Researcher: The target is an AIG2-like family protein from Pirellulaceae: MSTFDHFAYGSNLSTSRLRARCPSARPLGVGYVVGRQLRFHKQGVDGTGKADAFYTGEHTDILWGVIYRSALEEKPILDACESLGDGYQHATVEVRLADRVVSTFLYQAMPHRIDAALQPADWYHQHVIDGAREHALPSDYQQMIHRWGKAIYTS

The starting antibody Fv, numbered sequentially along each chain, is: VH: QVQLLESGGKLVKPGGSLRLSCAASGFTFSNYPMIWIRQAPGKGLEWISYISDNGVDIIYADSLMGRFTISRDNAKNSLYLQMNSLRTEDTAVYYCARRFVVTAFDDDDDDYFSHWGQGTLVTVSS VL: DIVMTQSPLSLPVTPGEPASISCRSSQSLIGPLGESDLEWYLQKPGQSPQLLIYLGDKRASGVPDRFSGSGSGTDFTLKISRVEAEDAGVYYCMQSYKYPYTFGGGTKVEIK

In silico complex, binder last:
């Protein structure tokens, strides 16, 4: 019985949505990655924006998410849903948790699929909102997700 | 087991260039971010560069930006450091390293592995 | 850049006695989950560095329990409860809070 772990930060934060692709998926913990920002600028097949773990290298930029463990046999299904090699690529990240640092991968947008003018579809955006609430991500982070596209200077 | 072997260190004149290599074995190299760290003779350790597993995300120490270029070839299990416009203060042993991670959520087994190569000496002197 | 300051610079120790090494950072290393992004390394003579402690107080795999880390925020301590001959070398703290990661200047532990 082999498994794989991955860091979900977008619509796959929603356990029920992830289980549509990876029925065995279970959350292992909430954590964060330094130097990346959540952005909805990855071009989807439908022309709308999908989530990206956009690398900035800035220490004040934090990407929150959940490490999920799934049966290894389910990974090809998830890779296909993410259009691995065309839509997304793997990137290995250090995920920081309260009591450990874990190496896992996330799906990072392919550079040629990034378009800053994109907006997420409402149904997709709702999955990200629901997943963030499900796992109790920080409240200010959840507010940022709700207000996608608003100026970053709001208080 | 995991092995990292640096090569390419030698005596170079100020203003010169040098390319360091790091050969990796015993693990799936393409799954790990890599770093370069250096240690000047009789001095402490200095982190200098990072490259993500897929090669897309790269960070340099501020003082070295523009003179050094990190790269990797995952098909050859190799990490590189291209060093240009070398100065006497770049004299150091250069280590490649795989940054450690804890992989287990199970029991008390915290499997933090820190793997550094043995280093290669770069001497910059007229 | 975050400045890491270690003391003492040199620490001669009799085998079987305790040792204590201090590390101070120029800013807090506490992350958003309350963790301390601080590591300790040992470089034995003629060898490359090896990880001893991560997250301020967690021992890396294979590290003897005579090594312990403590502290939070800006002040950190590595303790060796009973020093052995194989513990000789230079000890470094490193912050992994933000890029660029930076090391302390090192503490040389010598066995008398």
């Amino acid at each position: 019985m082999s498994t794989f772990d991955h860091f979900a930060y977008g619509s796959n934060l929603s356990t029920s949505r992830l289980r549509a692709r990876c029925p065995s998926a279970r959350p292992l913990g909430v954590g964060y990655v330094v130097g990346r920002q959540l952005r909805f600028h990855k071009q989807g097949v439908d022309g709308t924006g999908k989530a990206d773990a956009f690398y900035t290298g800035e220490h004040t930029d934090i990407l929150w998410g959940v490490i999920y463990r799934s049966a290894l046999e389910e990974k090809p299904i998830l890779d296909a849903c993410e259009s691995l090699g065309d839509g997304y690529q793997h990137a290995t990240v250090e995920v920081r948790l309260a009591d450990r640092v874990v190496s896992t991968f996330l799906y990072q947008a392919m550079p040629h699929r990034i378009d800053a003018a994109l907006q997420p579809a409402d149904w997709y955006h709702q999955h990200v909102i629901d997943g963030a609430r499900e796992h109790a991500l920080p409240s200010d982070y959840q507010q940022m997700i709700h207000r996608w596209g608003k100026a970053i200077y709001t208080s | 087991q995991v092995q990292l072997l640096e090569s390419g260190g030698k005596l170079v004149k100020p203003g010169g260039s040098l390319r360091l290599s790091c050969a990796a074995s015993g693990f799936t190299f393409s799954n790990y971010p890599m770093i370069w760290i250096r240690q000047a003779p009789g001095k402490g350790l200095e982190w200098i560069s990072y490259i993500s597993d897929n090669g897309v995300d790269i960070i340099y120490a501020d003082s070295l930006m523009g003179r050094f270029t990190i790269s990797r070839d995952n098909a050859k299990n190799s990490l590189y450091l291209q060093m240009n416009s070398l100065r006497t203060e770049d004299t150091a042993v250069y280590y490649c390293a795989r940054r450690f991670v804890v992989t287990a959520f199970d029991d008390d087994d915290d499997d933090y592995f820190s793997h550094w190569g043995q280093g290669t000496l770069v001497t910059v002197s007229s | 850049d975050i400045v890491m300051t270690q003391s003492p610079l040199s620490l001669p120790v009799t085998p079987g006695e305790p040792a204590s090494i201090s590390c101070r950072s120029s800013q807090s290393l506490i992350g958003p989950l309350g963790e301390s992004d601080l590591e300790w390394y040992l470089q034995k003579p003629g060898q490359s560095p090896q990880l001893l402690i991560y997250l301020g107080d967690k021992r890396a795999s294979g590290v003897p329990d005579r090594f312990s880390g403590s502290g939070s925020g800006t002040d950190f301590t590595l303790k060796i409860s009973r020093v052995e001959a194989e513990d000789a070398g230079v000890y470094y703290c490193m912050q992994s809070y933000k890029y660029p990661y930076t090391f302390g200047g090192g503490t040389k532990v010598e066995i008398k």

Modeller: Every structure and outcome here is a computed prediction, not a laboratory measurement.

Researcher: The first mutant is VH P33→F + VL D37→L. The proline in CDR-H1 rests on target T92, and the aspartate in CDR-L1 forms a salt bridge with target R96. What happens?

Modeller: The modelled interface improves, making this the current lead. The phenylalanine only grazes target E94, and the leucine target Y32 and R96. Backbone hydrogen bonds appear from VH I58 to target Y55 and VL Y97 to target R96, perhaps offsetting the lost salt bridge.

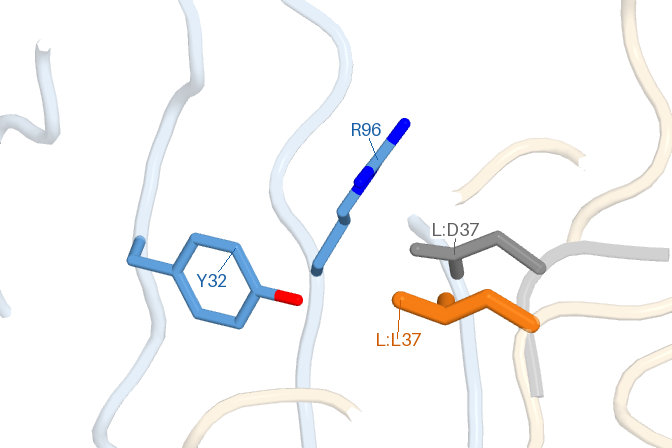
VL D37→L beside target Y32 and R96, with the old side chain gray, the new one orange and target residues blue. In every panel, a dashed line is a polar contact in that particular model; some don't hold up in repeat predictions, and the text doesn't count them.

Researcher: What about VH F105→S + VL L55→K + VL S96→Q? F105 in CDR-H3 lies against target L28, I67, L97, R100 and V102. L55 in CDR-L2 meets target D99 and R100, and S96 in CDR-L3 bonds through its backbone to target R96.

Modeller: Predicted binding is weaker. The glutamine keeps that bond and the lysine adds one to target L97's backbone, but the serine makes no lasting contact. Uncovering that largely hydrophobic patch is the likeliest cost.

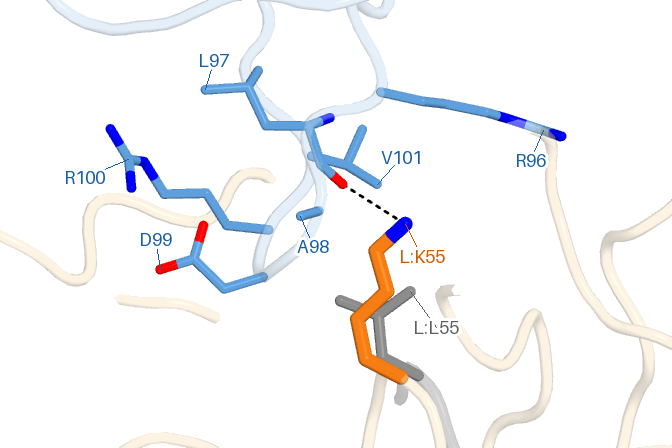
VL L55→K with target R96 through V101.

Researcher: And VH D57→Y + VL E35→I? D57 in CDR-H2 pairs with target R36 and touches target Y55. E35 in CDR-L1 hydrogen-bonds to target Y32 and touches target A98.

Modeller: This is strongly disfavored by the calculation, with no reliable placement of the antibody. Both carboxylates may be anchors, but their effects cannot be separated.

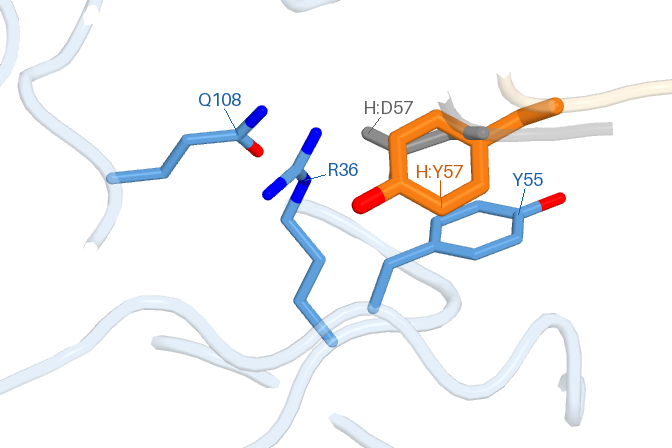
VH D57→Y with target R36, Y55 and Q108.

Researcher: Suppose we take VH D57→E + VH V102→F. The aspartate has its salt bridge, while the CDR-H3 valine only brushes target V101, V102 and S103.

Modeller: Predicted affinity is higher, and both substitutions enter the current lead. The glutamate retains the contacts with target R36 and Y55. The phenylalanine lies against target R100 and forms backbone-to-backbone hydrogen bonds with target V101 and S103, so it may help seat the loop along that strand.

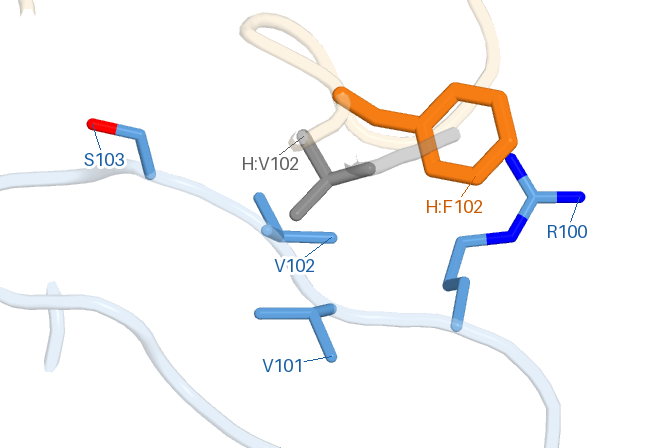
VH V102→F with target R100 through S103.

Researcher: How does VH F33→N + VL E35→F fare? F33 now covers target T92 and E94, and E35 still bonds to target Y32.

Modeller: The modelled interface deteriorates sharply, leaving no trustworthy pose. That makes a second collapse with a hydrophobic residue at VL 35, though losing the VH ring could also contribute.

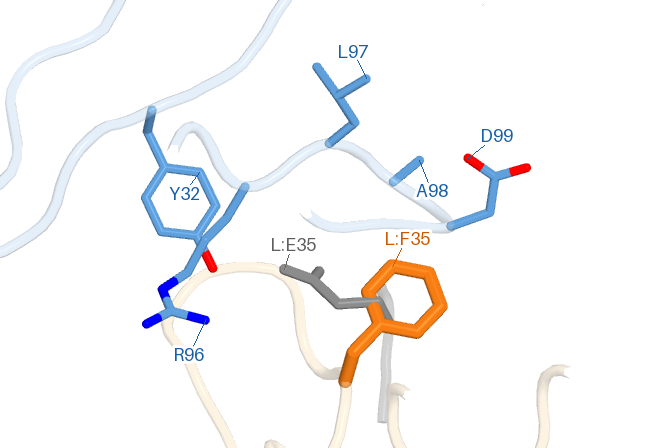
VL E35→F with target Y32 and R96 through D99.

Researcher: Next is VH F105→A + VL L55→P. F105 sits on target L28 and L97, with a backbone bond to target R100. L55 lies against target D99 and R100.

Modeller: The mutant is predicted to bind far more weakly. The alanine scarcely reaches target R69, the proline touches target V101 instead, and VH F102 loses its backbone bond to that residue. Shrinking the ring and constraining CDR-L2 may both unsettle the fit.

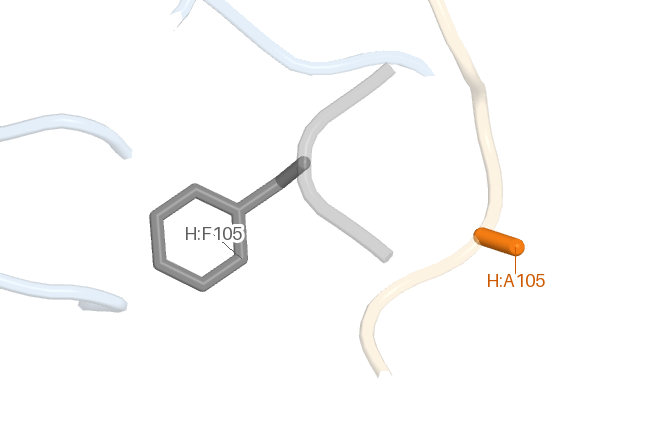
VH F105→A, with the old binder laid onto the new pose and no target residue near enough to draw.

Researcher: Consider VL L33→Q + VL L55→F. L33 in CDR-L1 nestles among target Y32, W64, L97 and A98, with L55 on target D99 and R100.

Modeller: Predicted binding is much weaker. The glutamine bonds to target R96's backbone but loses target Y32 and L97, while the phenylalanine spreads across target A98 through V101. A polar amide probably suits the hydrophobic site poorly, and the ring may be too bulky.

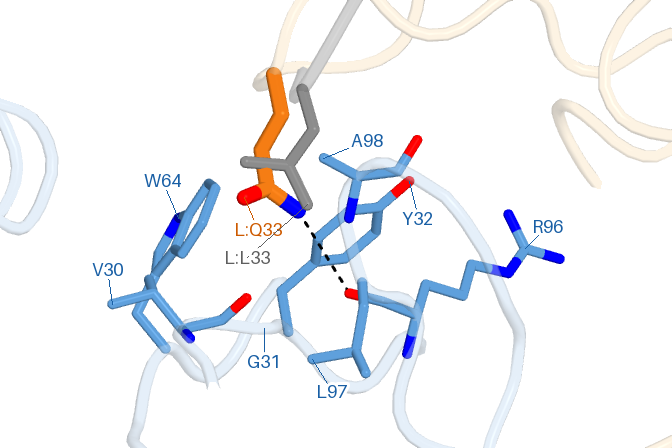
VL L33→Q with target Y32, W64, R96, L97 and A98.

Researcher: What of VH V101→Q + VL Y97→W? The CDR-H3 valine contacts target E94, V101 and S103, and the CDR-L3 tyrosine bonds through its backbone to target R96.

Modeller: The calculation disfavors it. The tryptophan preserves the bond, but the glutamine finds no stable partner, suggesting that the compact valine fits these strands better.

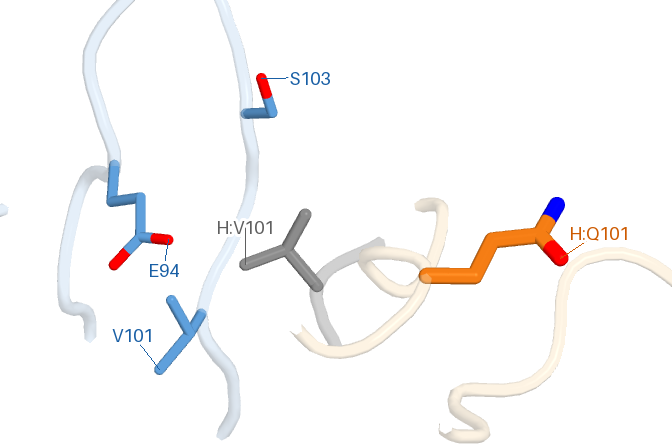
VH V101→Q with target E94, V101 and S103.

Researcher: Now VH E57→D + VH F102→Y + VL L33→F. E57 pairs with target R36, F102 runs along target R100, V101 and S103, and L33 occupies the site by target W64.

Modeller: Predicted affinity is lower. The aspartate keeps the salt bridge and the VL phenylalanine adds target V30 and G31. However, the tyrosine only skims target S103, and VH V101 loses contacts too. The loosening of CDR-H3 may outweigh the gains.

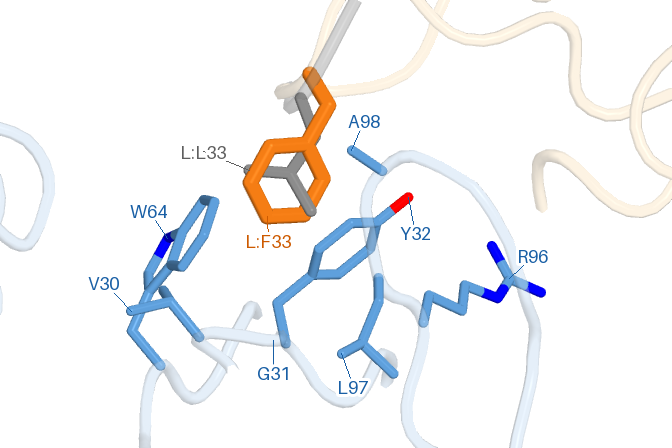
VL L33→F with target V30, G31, Y32, W64, L97 and A98.

Researcher: And VH R99→H + VH A104→S + VL S96→T? In CDR-H3, R99 hardly reaches target E94, and A104 hardly reaches target D5. S96 has its backbone bond to target R96.

Modeller: This one is predicted to bind more tightly and becomes the current lead. The histidine lies against target E94 and hydrogen-bonds to it, the serine brushes target R69, R100 and V102, and the threonine keeps the backbone bond. The histidine's fit is a plausible cause, though not an isolated one.

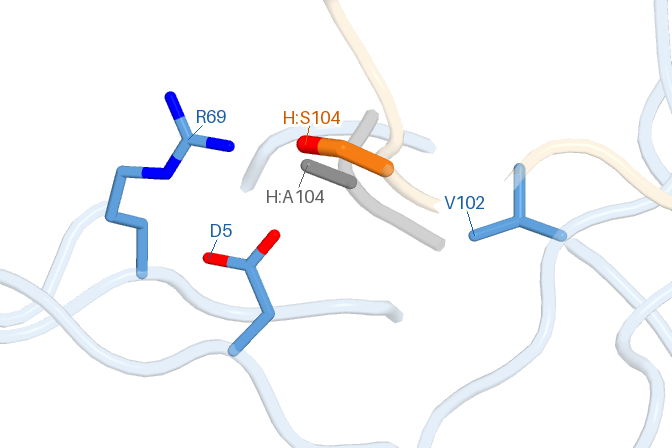
VH A104→S with target D5, R69 and V102.

Researcher: What does VH S104→M + VL K58→R do? S104 has just those glancing contacts, and K58 in CDR-L2 rests on target D99.

Modeller: Predicted binding is essentially unchanged, so the current lead stays. Both new residues repeat the old contacts. VH 104 seems peripheral, and either basic side chain appears to suit the target aspartate.

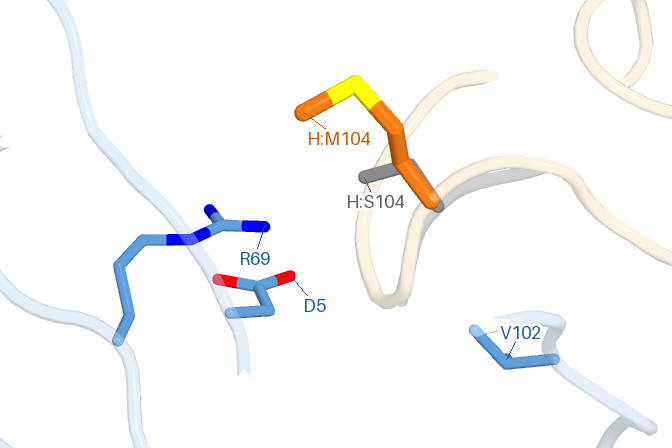
VH S104→M with target D5, R69 and V102.

Researcher: Take the reversions VH H99→R + VH F102→V + VL T96→S. H99 bonds to target E94, F102 covers target R100 and V102, and T96 bonds to target R96.

Modeller: The modelled interface deteriorates. The arginine makes a salt bridge with target E94, and the valine and serine preserve the backbone bonds. But neither VH ring remains to lie on target E94 or R100, so their packing may matter more than the charge pair.

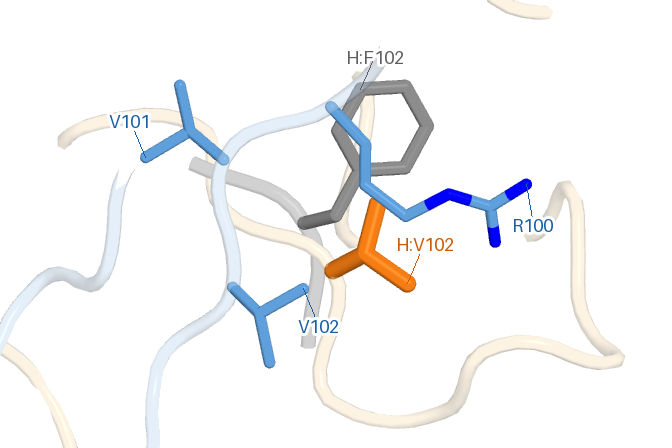
VH F102→V with target R100, V101 and V102.

Researcher: How about VL E35→D + VL Y101→R? E35 hydrogen-bonds to target Y32, and Y101 in CDR-L3 to target R96.

Modeller: It is predicted to bind more weakly. The aspartate still bonds to target Y32 but no longer touches target A98. The arginine replaces a hydrogen bond with a positive charge near target R96, making repulsion a likely factor.

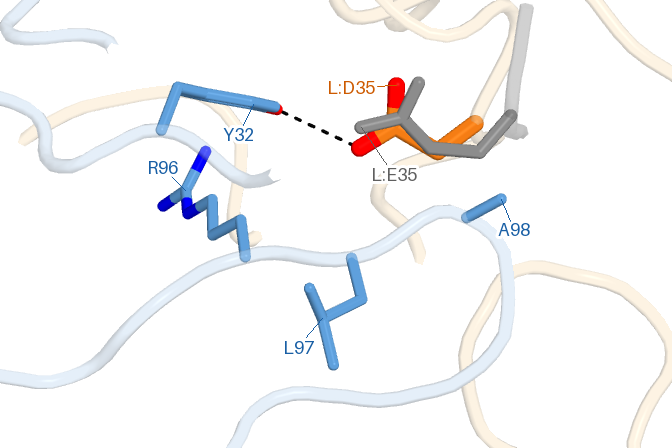
VL E35→D with target Y32, R96, L97 and A98.

Researcher: And VH F33→I + VL L33→I? F33 spans target T92 and E94, while L33 contacts target Y32, W64, L97 and A98.

Modeller: Predicted affinity is lower. The VH isoleucine retains only target E94, so reduced coverage may be responsible. The VL isoleucine keeps all its partners, and the contacts cannot show whether its different branching matters.

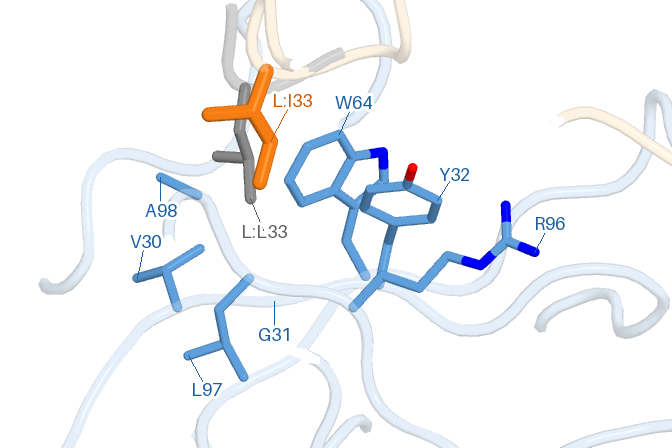
VL L33→I with target Y32, W64, L97 and A98.

Researcher: Which design is best overall?

Modeller: The current lead, predicted to bind far more tightly than the start, with a confidently modelled interface. It carries VH P33→F + D57→E + R99→H + V102→F + A104→S and VL D37→L + S96→T: VH: QVQLLESGGKLVKPGGSLRLSCAASGFTFSNYFMIWIRQAPGKGLEWISYISDNGVEIIYADSLMGRFTISRDNAKNSLYLQMNSLRTEDTAVYYCARHFVFTSFDDDDDDYFSHWGQGTLVTVSS VL: DIVMTQSPLSLPVTPGEPASISCRSSQSLIGPLGESLLEWYLQKPGQSPQLLIYLGDKRASGVPDRFSGSGSGTDFTLKISRVEAEDAGVYYCMQTYKYPYTFGGGTKVEIK

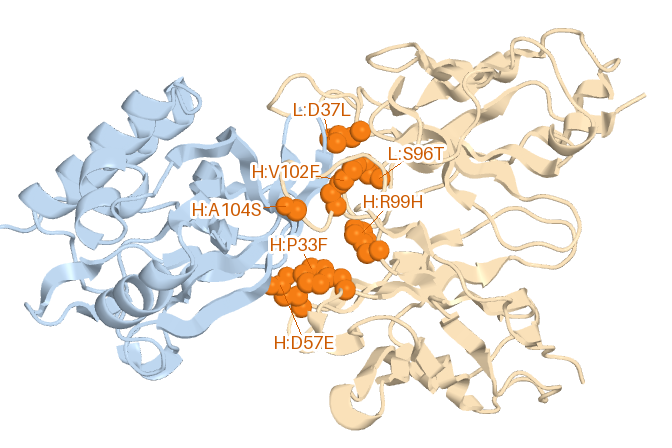
The final complex, with the target pale blue, the binder pale orange and side chains that differ from the start as orange spheres.

Researcher: So what does this target want from a binder?

Modeller: Substitutions always came in groups, so individual preferences are inferred. In VH, the predictions favor rings at F33 and H99 around target T92 and E94, and an acid at 57 facing target R36. They also favor a hydrophobic CDR-H3, with V101 and F102 along target R100 through S103, and F105 on target L28 and L97.

In VL, they favor L33 by target Y32 and W64, E35 bonding to target Y32, L55 on target D99 and R100, and Y101 bonding to target R96. VH 104 and VL 58 appear to allow some variation.

They argue against shrinking VH F105, putting polar side chains at VH 101 or VL 33, removing the acids at VH 57 and VL 35, or placing positive charge beside target R96.